The target is a bacterial four helix bundle protein.

Target sequence: MSERINSYRDLKVYKKSFDFQQEIYIITKEFPLEERYSLTDQIRRSSRSIGSNIAEAWQKRLYIAHFISKLTDSDGELAETQHWIDTAYACKYISDEKKSKLFIDSEEIGRMLGGMINKPEKFCKENN

Starting nanobody, numbered sequentially along the chain: QVQLQESGGGSVQAGGSLRLSCVASGSIINIIDVDWYRQAPGKQRELVAGIDLNDITSYGDFVKGRFTISRDNAKNTVYLQMDSLKPEDTAVYYCAATEYLGSYRSTEYWGHGTQVTVSS

Predicted structure:
Amino acid sequence: MSERINSYRDLKVYKKSFDFQQEIYIITKEFPLEERYSLTDQIRRSSRSIGSNIAEAWQKRLYIAHFISKLTDSDGELAETQHWIDTAYACKYISDEKKSKLFIDSEEIGRMLGGMINKPEKFCKENN
Amino acid sequence: QVQLQESGGGSVQAGGSLRLSCVASGSIINIIDVDWYRQAPGKQRELVAGIDLNDITSYGDFVKGRFTISRDNAKNTVYLQMDSLKPEDTAVYYCAATEYLGSYRSTEYWGHGTQVTVSS
């Protein structure tokens, strides 16, 4: 028997998603107040949804289709967050360097999600 | 361009141990999954062990706790510690890496293999 992850919190993809959402929280504190209920609200919502959907996927891994569905939801929120990062850059709220780092981090999360989506049996095998 | 180099194969008596290494080189920053496969003459290639970017490990049913996969990211190396070897473990062992370029794109890389021979 392989070693088991005891909680979704032990997943590297979850840890990186959480760090990513917290980076978004920090940079958006400096966005103009006029964005509070628009871009700031939206990018915080989408970035936080990445990790929450991963947590749900983990809890639903008894059912392979539900596991995949929640991971693709997470991937969708990641893409939405990338859109909001592009928007923030176009509005000149973040520098070239910040945008590049956020994209590097988000793309790493996307590759991790892809690995889980493409090989779900590595996580669901014993429950199906 | 990613290249994988296996090493650590050789001949050993039944009950013995070997440690295989898979070293990744080239422009690699994105390898997510690394798997060991084996193929004996006339047989299909089969999964021995795998480790993903989450460090979740998996093993083929035949392993039965005898092998351990691990990773040293500082050296871009994945190890397969093989204990309690049996003649049935005789095969060419291949390292394979899957690099995911997003949720729907991937590239697979293979090493050239290393021979493991277990004698009675």

All structures and binding outcomes described here are computational estimates, and none has been measured.

## Variant 1: Asn54→His

The edit Asn54→His, in the binder's CDR2, weakens predicted binding, so the starting design remains the incumbent. Asn54 rests against target Leu11 and hydrogen-bonds to the backbone of target Lys12 and Val13. The histidine variant yields no reliable pose. Backbone partners leave little room for adjustment, and an imidazole ring probably cannot reproduce the geometry of the smaller amide.

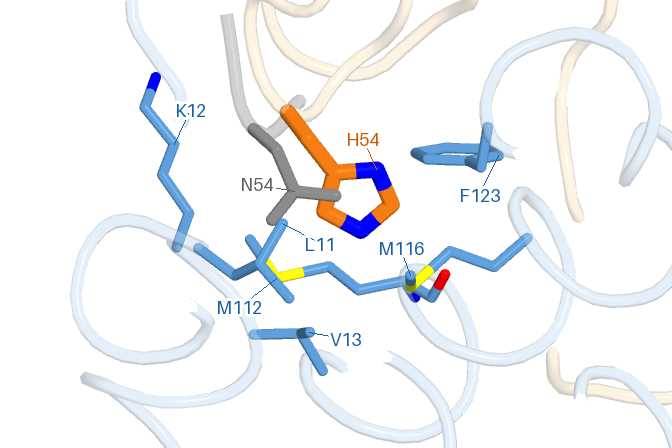
Asn54→His near target Leu11, Lys12 and Val13, with the old side chain in gray, the new one in orange and target residues in blue. The close-ups each come from a single predicted structure, whose polar contacts are dashed; only those that persist from model to model count as bonds in the text.

## Variant 2: Thr57→Ile

With Thr57→Ile in CDR2, predicted affinity is about the same, and the edit is not kept. Threonine only grazes target Glu3, whereas isoleucine lies against target Ser2. Trading a hydroxyl for more hydrocarbon seems to offer little beside these polar N-terminal residues.

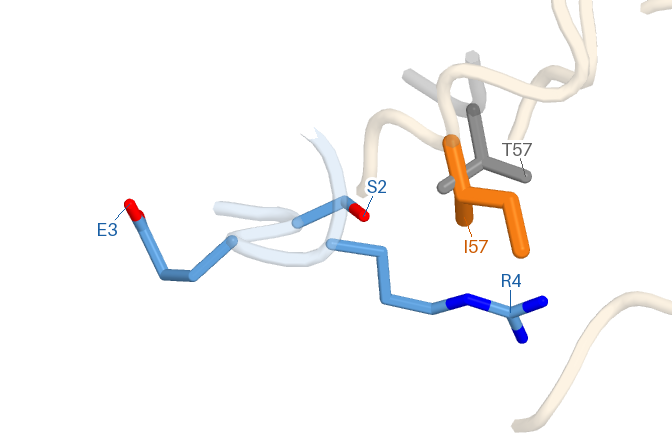
Thr57→Ile beside target Ser2, Glu3 and Arg4.

## Variant 3: Ser58→Phe

Ser58→Phe, also in CDR2, gives stronger predicted binding, and this variant becomes the incumbent. Serine scarcely reaches target Lys122, while phenylalanine packs against both Lys122 and Phe123 of the target. The gain plausibly comes from burying nonpolar surface, since the ring can cover the lysine's methylene groups and meet another aromatic side chain.

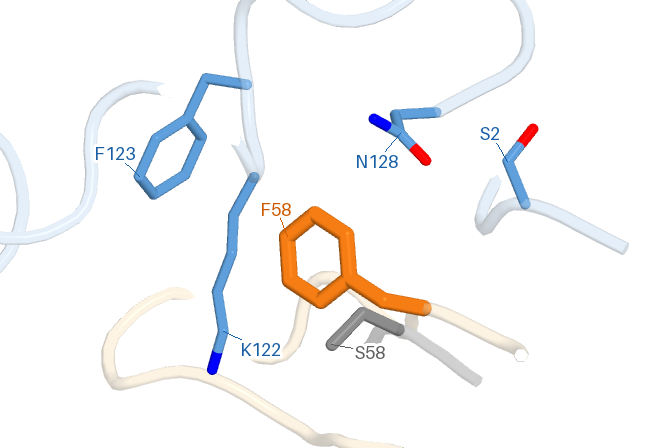
Ser58→Phe with target Lys122 and Phe123.

## Variant 4: Thr98→Glu

The CDR3 edit Thr98→Glu leaves predicted binding essentially unchanged and is set aside. Threonine both hydrogen-bonds to and leans on target Lys119, and glutamate forms a salt bridge with it instead. Elsewhere, binder Ile31 loses contact with target Met112, and binder Leu53 with target Gly115. These losses, or the cost of desolvating a carboxylate, may cancel the benefit of pairing the charges.

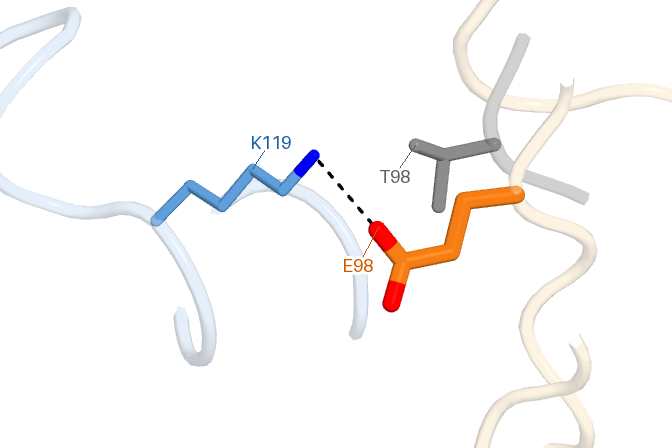
Thr98→Glu next to target Lys119.

## Variant 5: Ile56→Pro

Predicted affinity is lower after Ile56→Pro in CDR2, and the incumbent stands. Isoleucine nestles against target Glu3, Ile5 and Phe123, the last two being natural partners for a branched hydrocarbon. The proline variant cannot be placed with confidence. Proline has less reach and restricts the backbone, and either property could disrupt this hydrophobic contact.

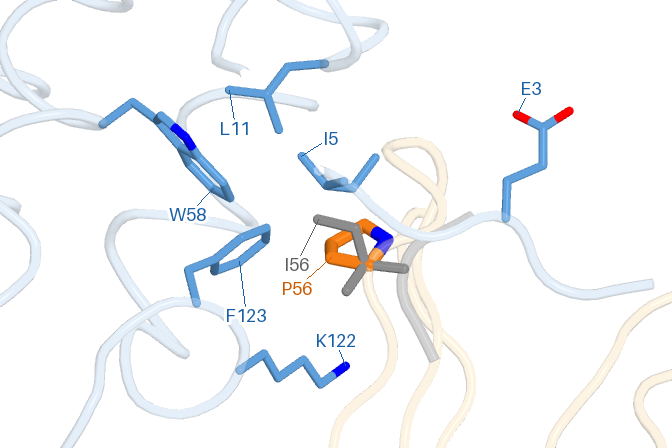
Ile56→Pro among target Glu3, Ile5, Trp58 and Phe123.

## Variant 6: Asn30→Ser

In CDR1, Asn30→Ser makes no appreciable difference to predicted binding and is not carried forward. Asparagine lies against target Arg111, whereas the shorter serine finds no lasting partner. Binder Leu53 also loses its contact with target Gly115. Neither contact appears to contribute much.

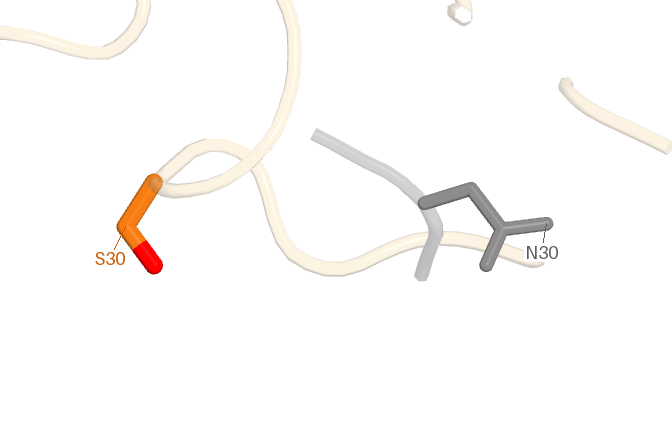
Asn30→Ser, with the old binder laid onto the new pose and no target residue close enough to draw.

## Variant 7: Asn54→Tyr

Asn54→Tyr in CDR2 makes predicted binding much weaker, and the incumbent keeps its asparagine. No dependable pose emerges to show what becomes of the packing against target Leu11 or the hydrogen bonds to the backbone of target Lys12 and Val13. Both histidine and tyrosine can form hydrogen bonds, so the site seems to need the compact shape of the amide as well as its polarity.

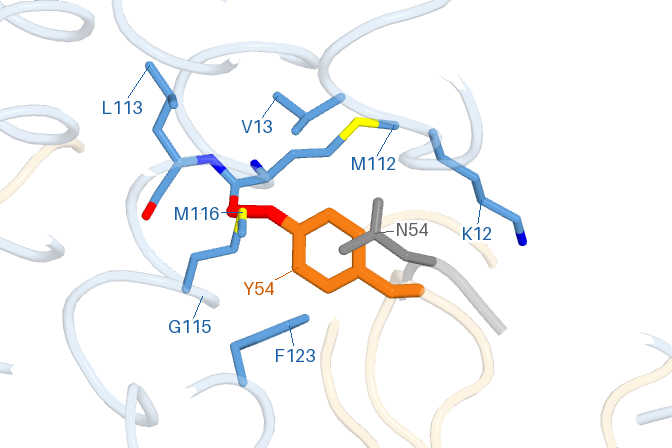
Asn54→Tyr with target Lys12, Val13, Met112 and Met116.

## Variant 8: Asp52→Val

A large fall in predicted affinity follows Asp52→Val in CDR2, and the edit is discarded. Aspartate sits against target Phe123, a neighbor that might seem better suited to valine, yet the variant has no trustworthy pose. That contact alone does not explain the loss. The carboxylate may help shape CDR2, or the β-branched valine may fit poorly.

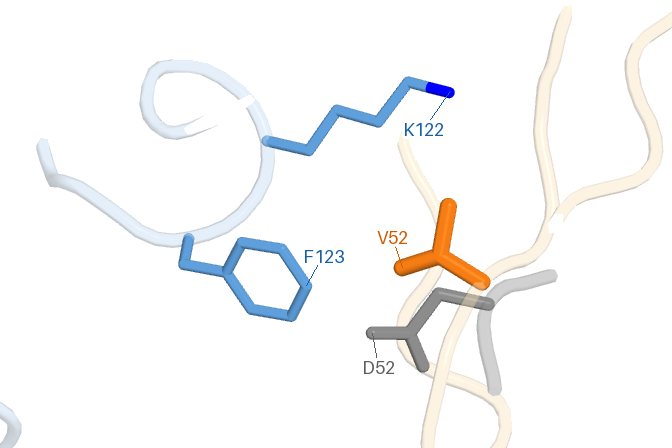
Asp52→Val beside target Lys122 and Phe123.

## Variant 9: Thr57→Leu and Ser103→Ala

Together, Thr57→Leu in CDR2 and Ser103→Ala in CDR3 raise predicted affinity, and both pass into the new incumbent. In the preceding incumbent, Thr57 hydrogen-bonds to target Glu3, which leucine merely brushes. Alanine replaces serine's hydrogen bond to target Asp75 with a packing contact, while the backbone hydrogen bond to target Asn118 persists.

The two lost hydrogen bonds may have been worth little, as is common where water competes for the same groups. Neither edit is tested alone, however, so the gain belongs to the pair.

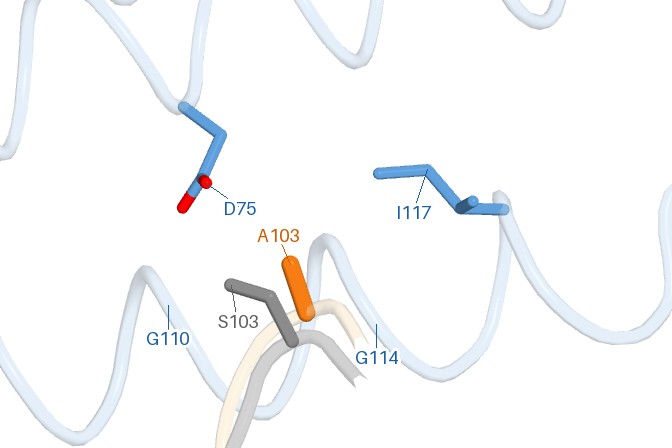
Ser103→Ala with target Asp75, Gly110, Gly114 and Ile117.

## Variant 10: Tyr59→Met

Predicted binding holds steady with Tyr59→Met in CDR2, and tyrosine is retained. Its ring rests on target Met1, whereas methionine makes only glancing contact with target Ser2. Binder Ile32 meanwhile gains a contact with target Arg111. The changes may balance, or packing against a potentially mobile chain end may count for little.

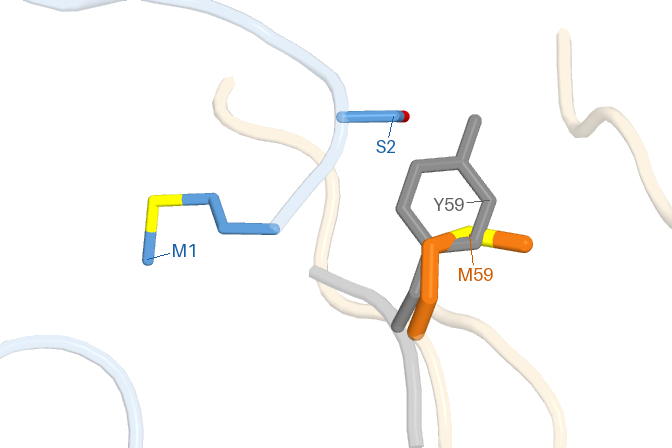
Tyr59→Met near target Met1 and Ser2.

## Variant 11: Ala103→Pro

Ala103→Pro in CDR3 gives a predicted affinity similar to the incumbent's and is not adopted. Proline still touches target Asp75, but the backbone hydrogen bond to target Asn118 disappears, consistent with proline's lack of an amide hydrogen. A new hydrogen bond from binder Tyr104 to target Asp75 may compensate.

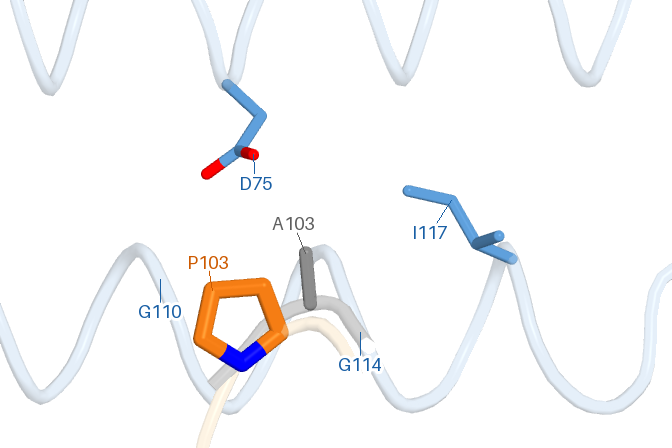
Ala103→Pro beside target Asp75, Gly114 and Ile117.

## Variant 12: Ala103→Leu

At the same position, Ala103→Leu has little effect on predicted binding, so alanine stays. Leucine contacts target Asp75 and extends to target Leu113, Gly114 and Ile117. However, the backbone hydrogen bond to target Asn118 is lost, as is the contact between binder Tyr100 and target Gly114. The larger side chain appears to gain its packing at the expense of existing interactions.

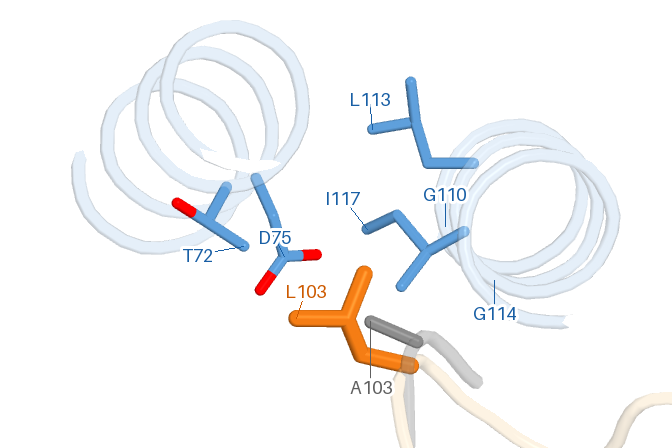
Ala103→Leu among target Asp75, Leu113, Gly114 and Ile117.

## Variant 13: Ile32→Leu

Predicted binding is stronger with Ile32→Leu in CDR1, and the edit joins the incumbent. Neither isomer holds a persistent contact with the target, so direct contacts do not explain the gain. In the binder's CDR3, Tyr100 gains packing against target Asn118, while Thr98 loses its packing against target Lys119. Moving the side chain's branch point may alter how the binder's loops settle together.

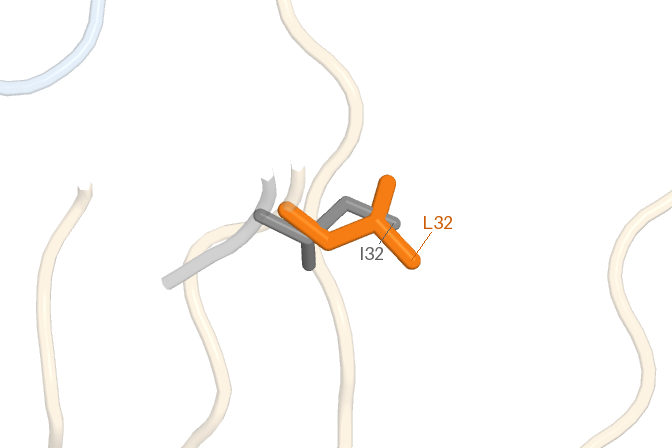
Ile32→Leu, with no target residue near enough to be drawn.

## Variant 14: Ile56→Leu and Leu101→Arg

Combining Ile56→Leu in CDR2 with Leu101→Arg in CDR3 leaves predicted affinity about level, and neither edit is kept. Leu56 preserves the contacts with target Ile5 and Phe123 but gives up the one with target Ser2. Binder position 101 has no stable target partner before or after, and binder Leu53 picks up a contact with target Arg111. This variant alone cannot distinguish two neutral edits from opposing effects.

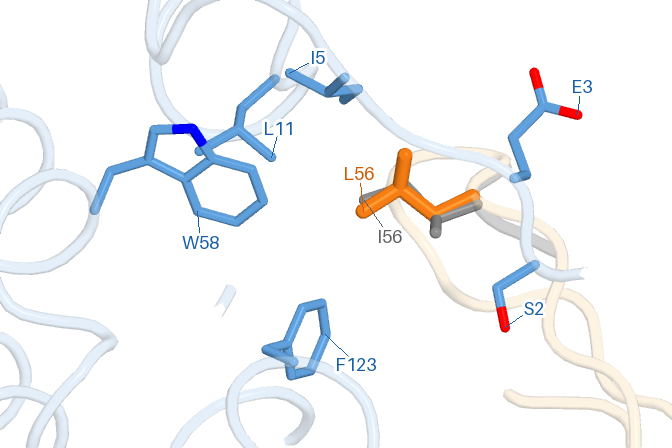
Ile56→Leu in the paired variant, with target Ser2, Ile5 and Phe123.

## Variant 15: Ile56→Leu

On its own, Ile56→Leu produces no clear change in predicted binding, and the incumbent is retained. Leucine again meets target Ile5 and Phe123 while losing target Ser2. Set beside the proline result, this suggests that the position needs an aliphatic residue that reaches the hydrophobic pair without constraining the backbone, and that its exact branching matters less.

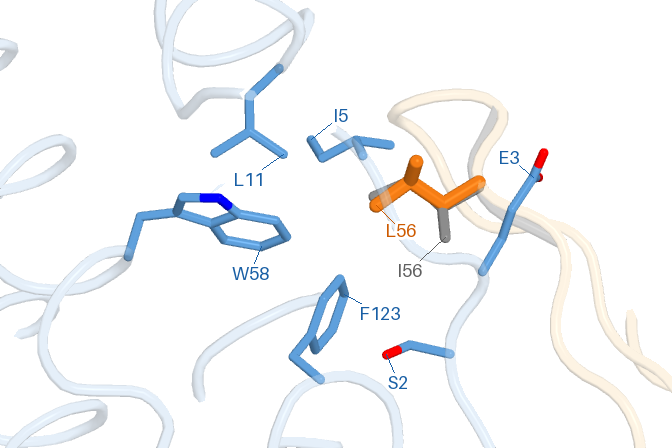
Ile56→Leu alone, with target Ser2, Ile5 and Phe123.

## Variant 16: Phe58→Pro

The CDR2 edit Phe58→Pro lowers predicted affinity sharply and is rejected. Proline still meets target Lys122 but no longer reaches target Phe123, and binder Ala103 loses its contact with target Asp75. Both serine and proline miss Phe123 and fare worse than phenylalanine, which supports a role for aromatic packing. Proline may also distort the local backbone.

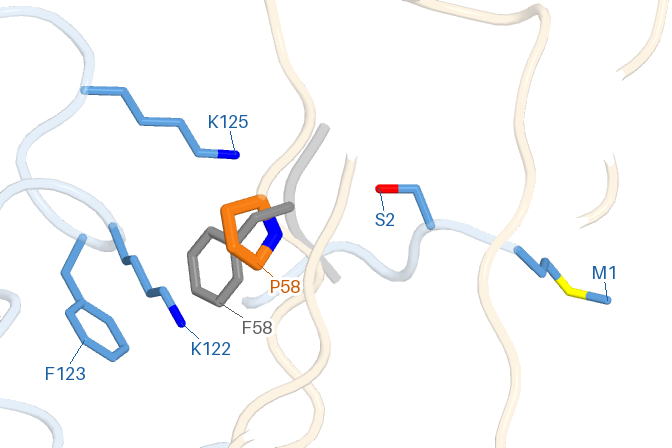
Phe58→Pro near target Lys122, Phe123 and Lys125.

## Variant 17: Leu101→Arg

With Leu101→Arg alone in CDR3, predicted binding is comparable to the incumbent's, and leucine remains. Neither side chain engages the target consistently, so the added charge apparently finds no partner there. Binder Leu53 gains a contact with target Arg111 and binder Ala103 loses one with target Asp75, with no evident net effect.

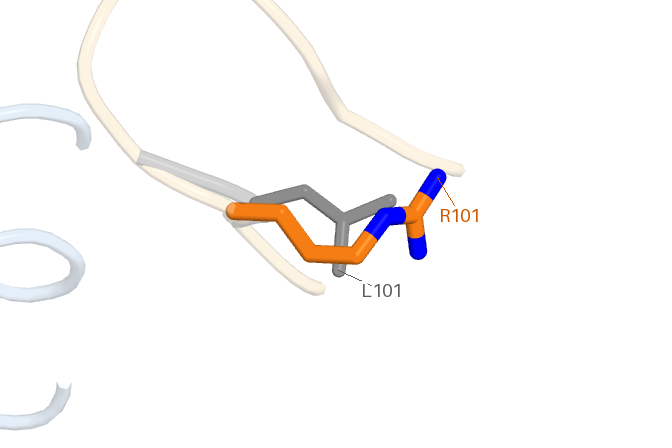
Leu101→Arg, with no target residue within drawing distance.

## The final design and the target's preferences

The best design overall is variant 13, which carries Ile32→Leu, Thr57→Leu, Ser58→Phe and Ser103→Ala. Its predicted binding is much stronger than that of the starting nanobody, and its interface is modelled with moderate confidence.

Final sequence: QVQLQESGGGSVQAGGSLRLSCVASGSIINILDVDWYRQAPGKQRELVAGIDLNDILFYGDFVKGRFTISRDNAKNTVYLQMDSLKPEDTAVYYCAATEYLGAYRSTEYWGHGTQVTVSS

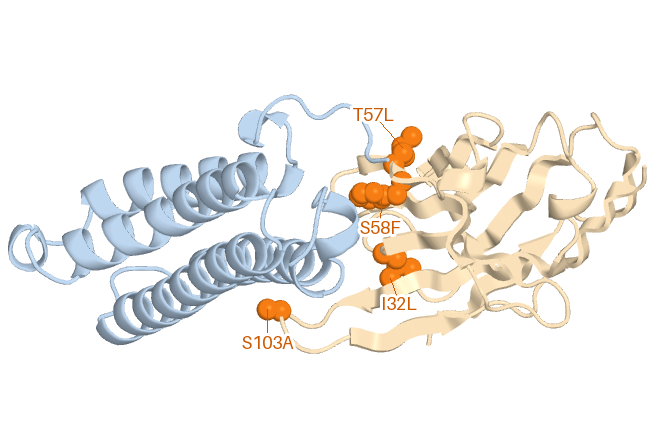
The whole final complex, with the target in pale blue, the binder in pale orange and the side chains that differ from the start as orange spheres.

The predictions favor a binder whose CDR2 gathers around target Phe123, with an aromatic ring at position 58, isoleucine or leucine at 56, and aspartate retained at 52. They also favor the compact amide of binder Asn54 against the backbone of target Lys12 and Val13.

Several supporting contacts appear in the model but are untested by edits. Binder Asp35 pairs with target Lys119 and Lys122, and binder Asp55 with target Lys12. Binder Leu53 meets target Met112, while binder Tyr100 lies along the target helix from Arg111 to Asn118.

Elsewhere in the binder, leucine is preferred at 32, apparently for indirect reasons, and Leu57 and Ala103 are favored as a pair. Positions 30, 59, 98 and 101 tolerate the replacements tried, and neither a salt bridge at 98 nor extra bulk at 103 raises predicted affinity. The changes the predictions disfavor all lie in CDR2: bulky rings at 54, valine at 52, and proline at 56 or 58.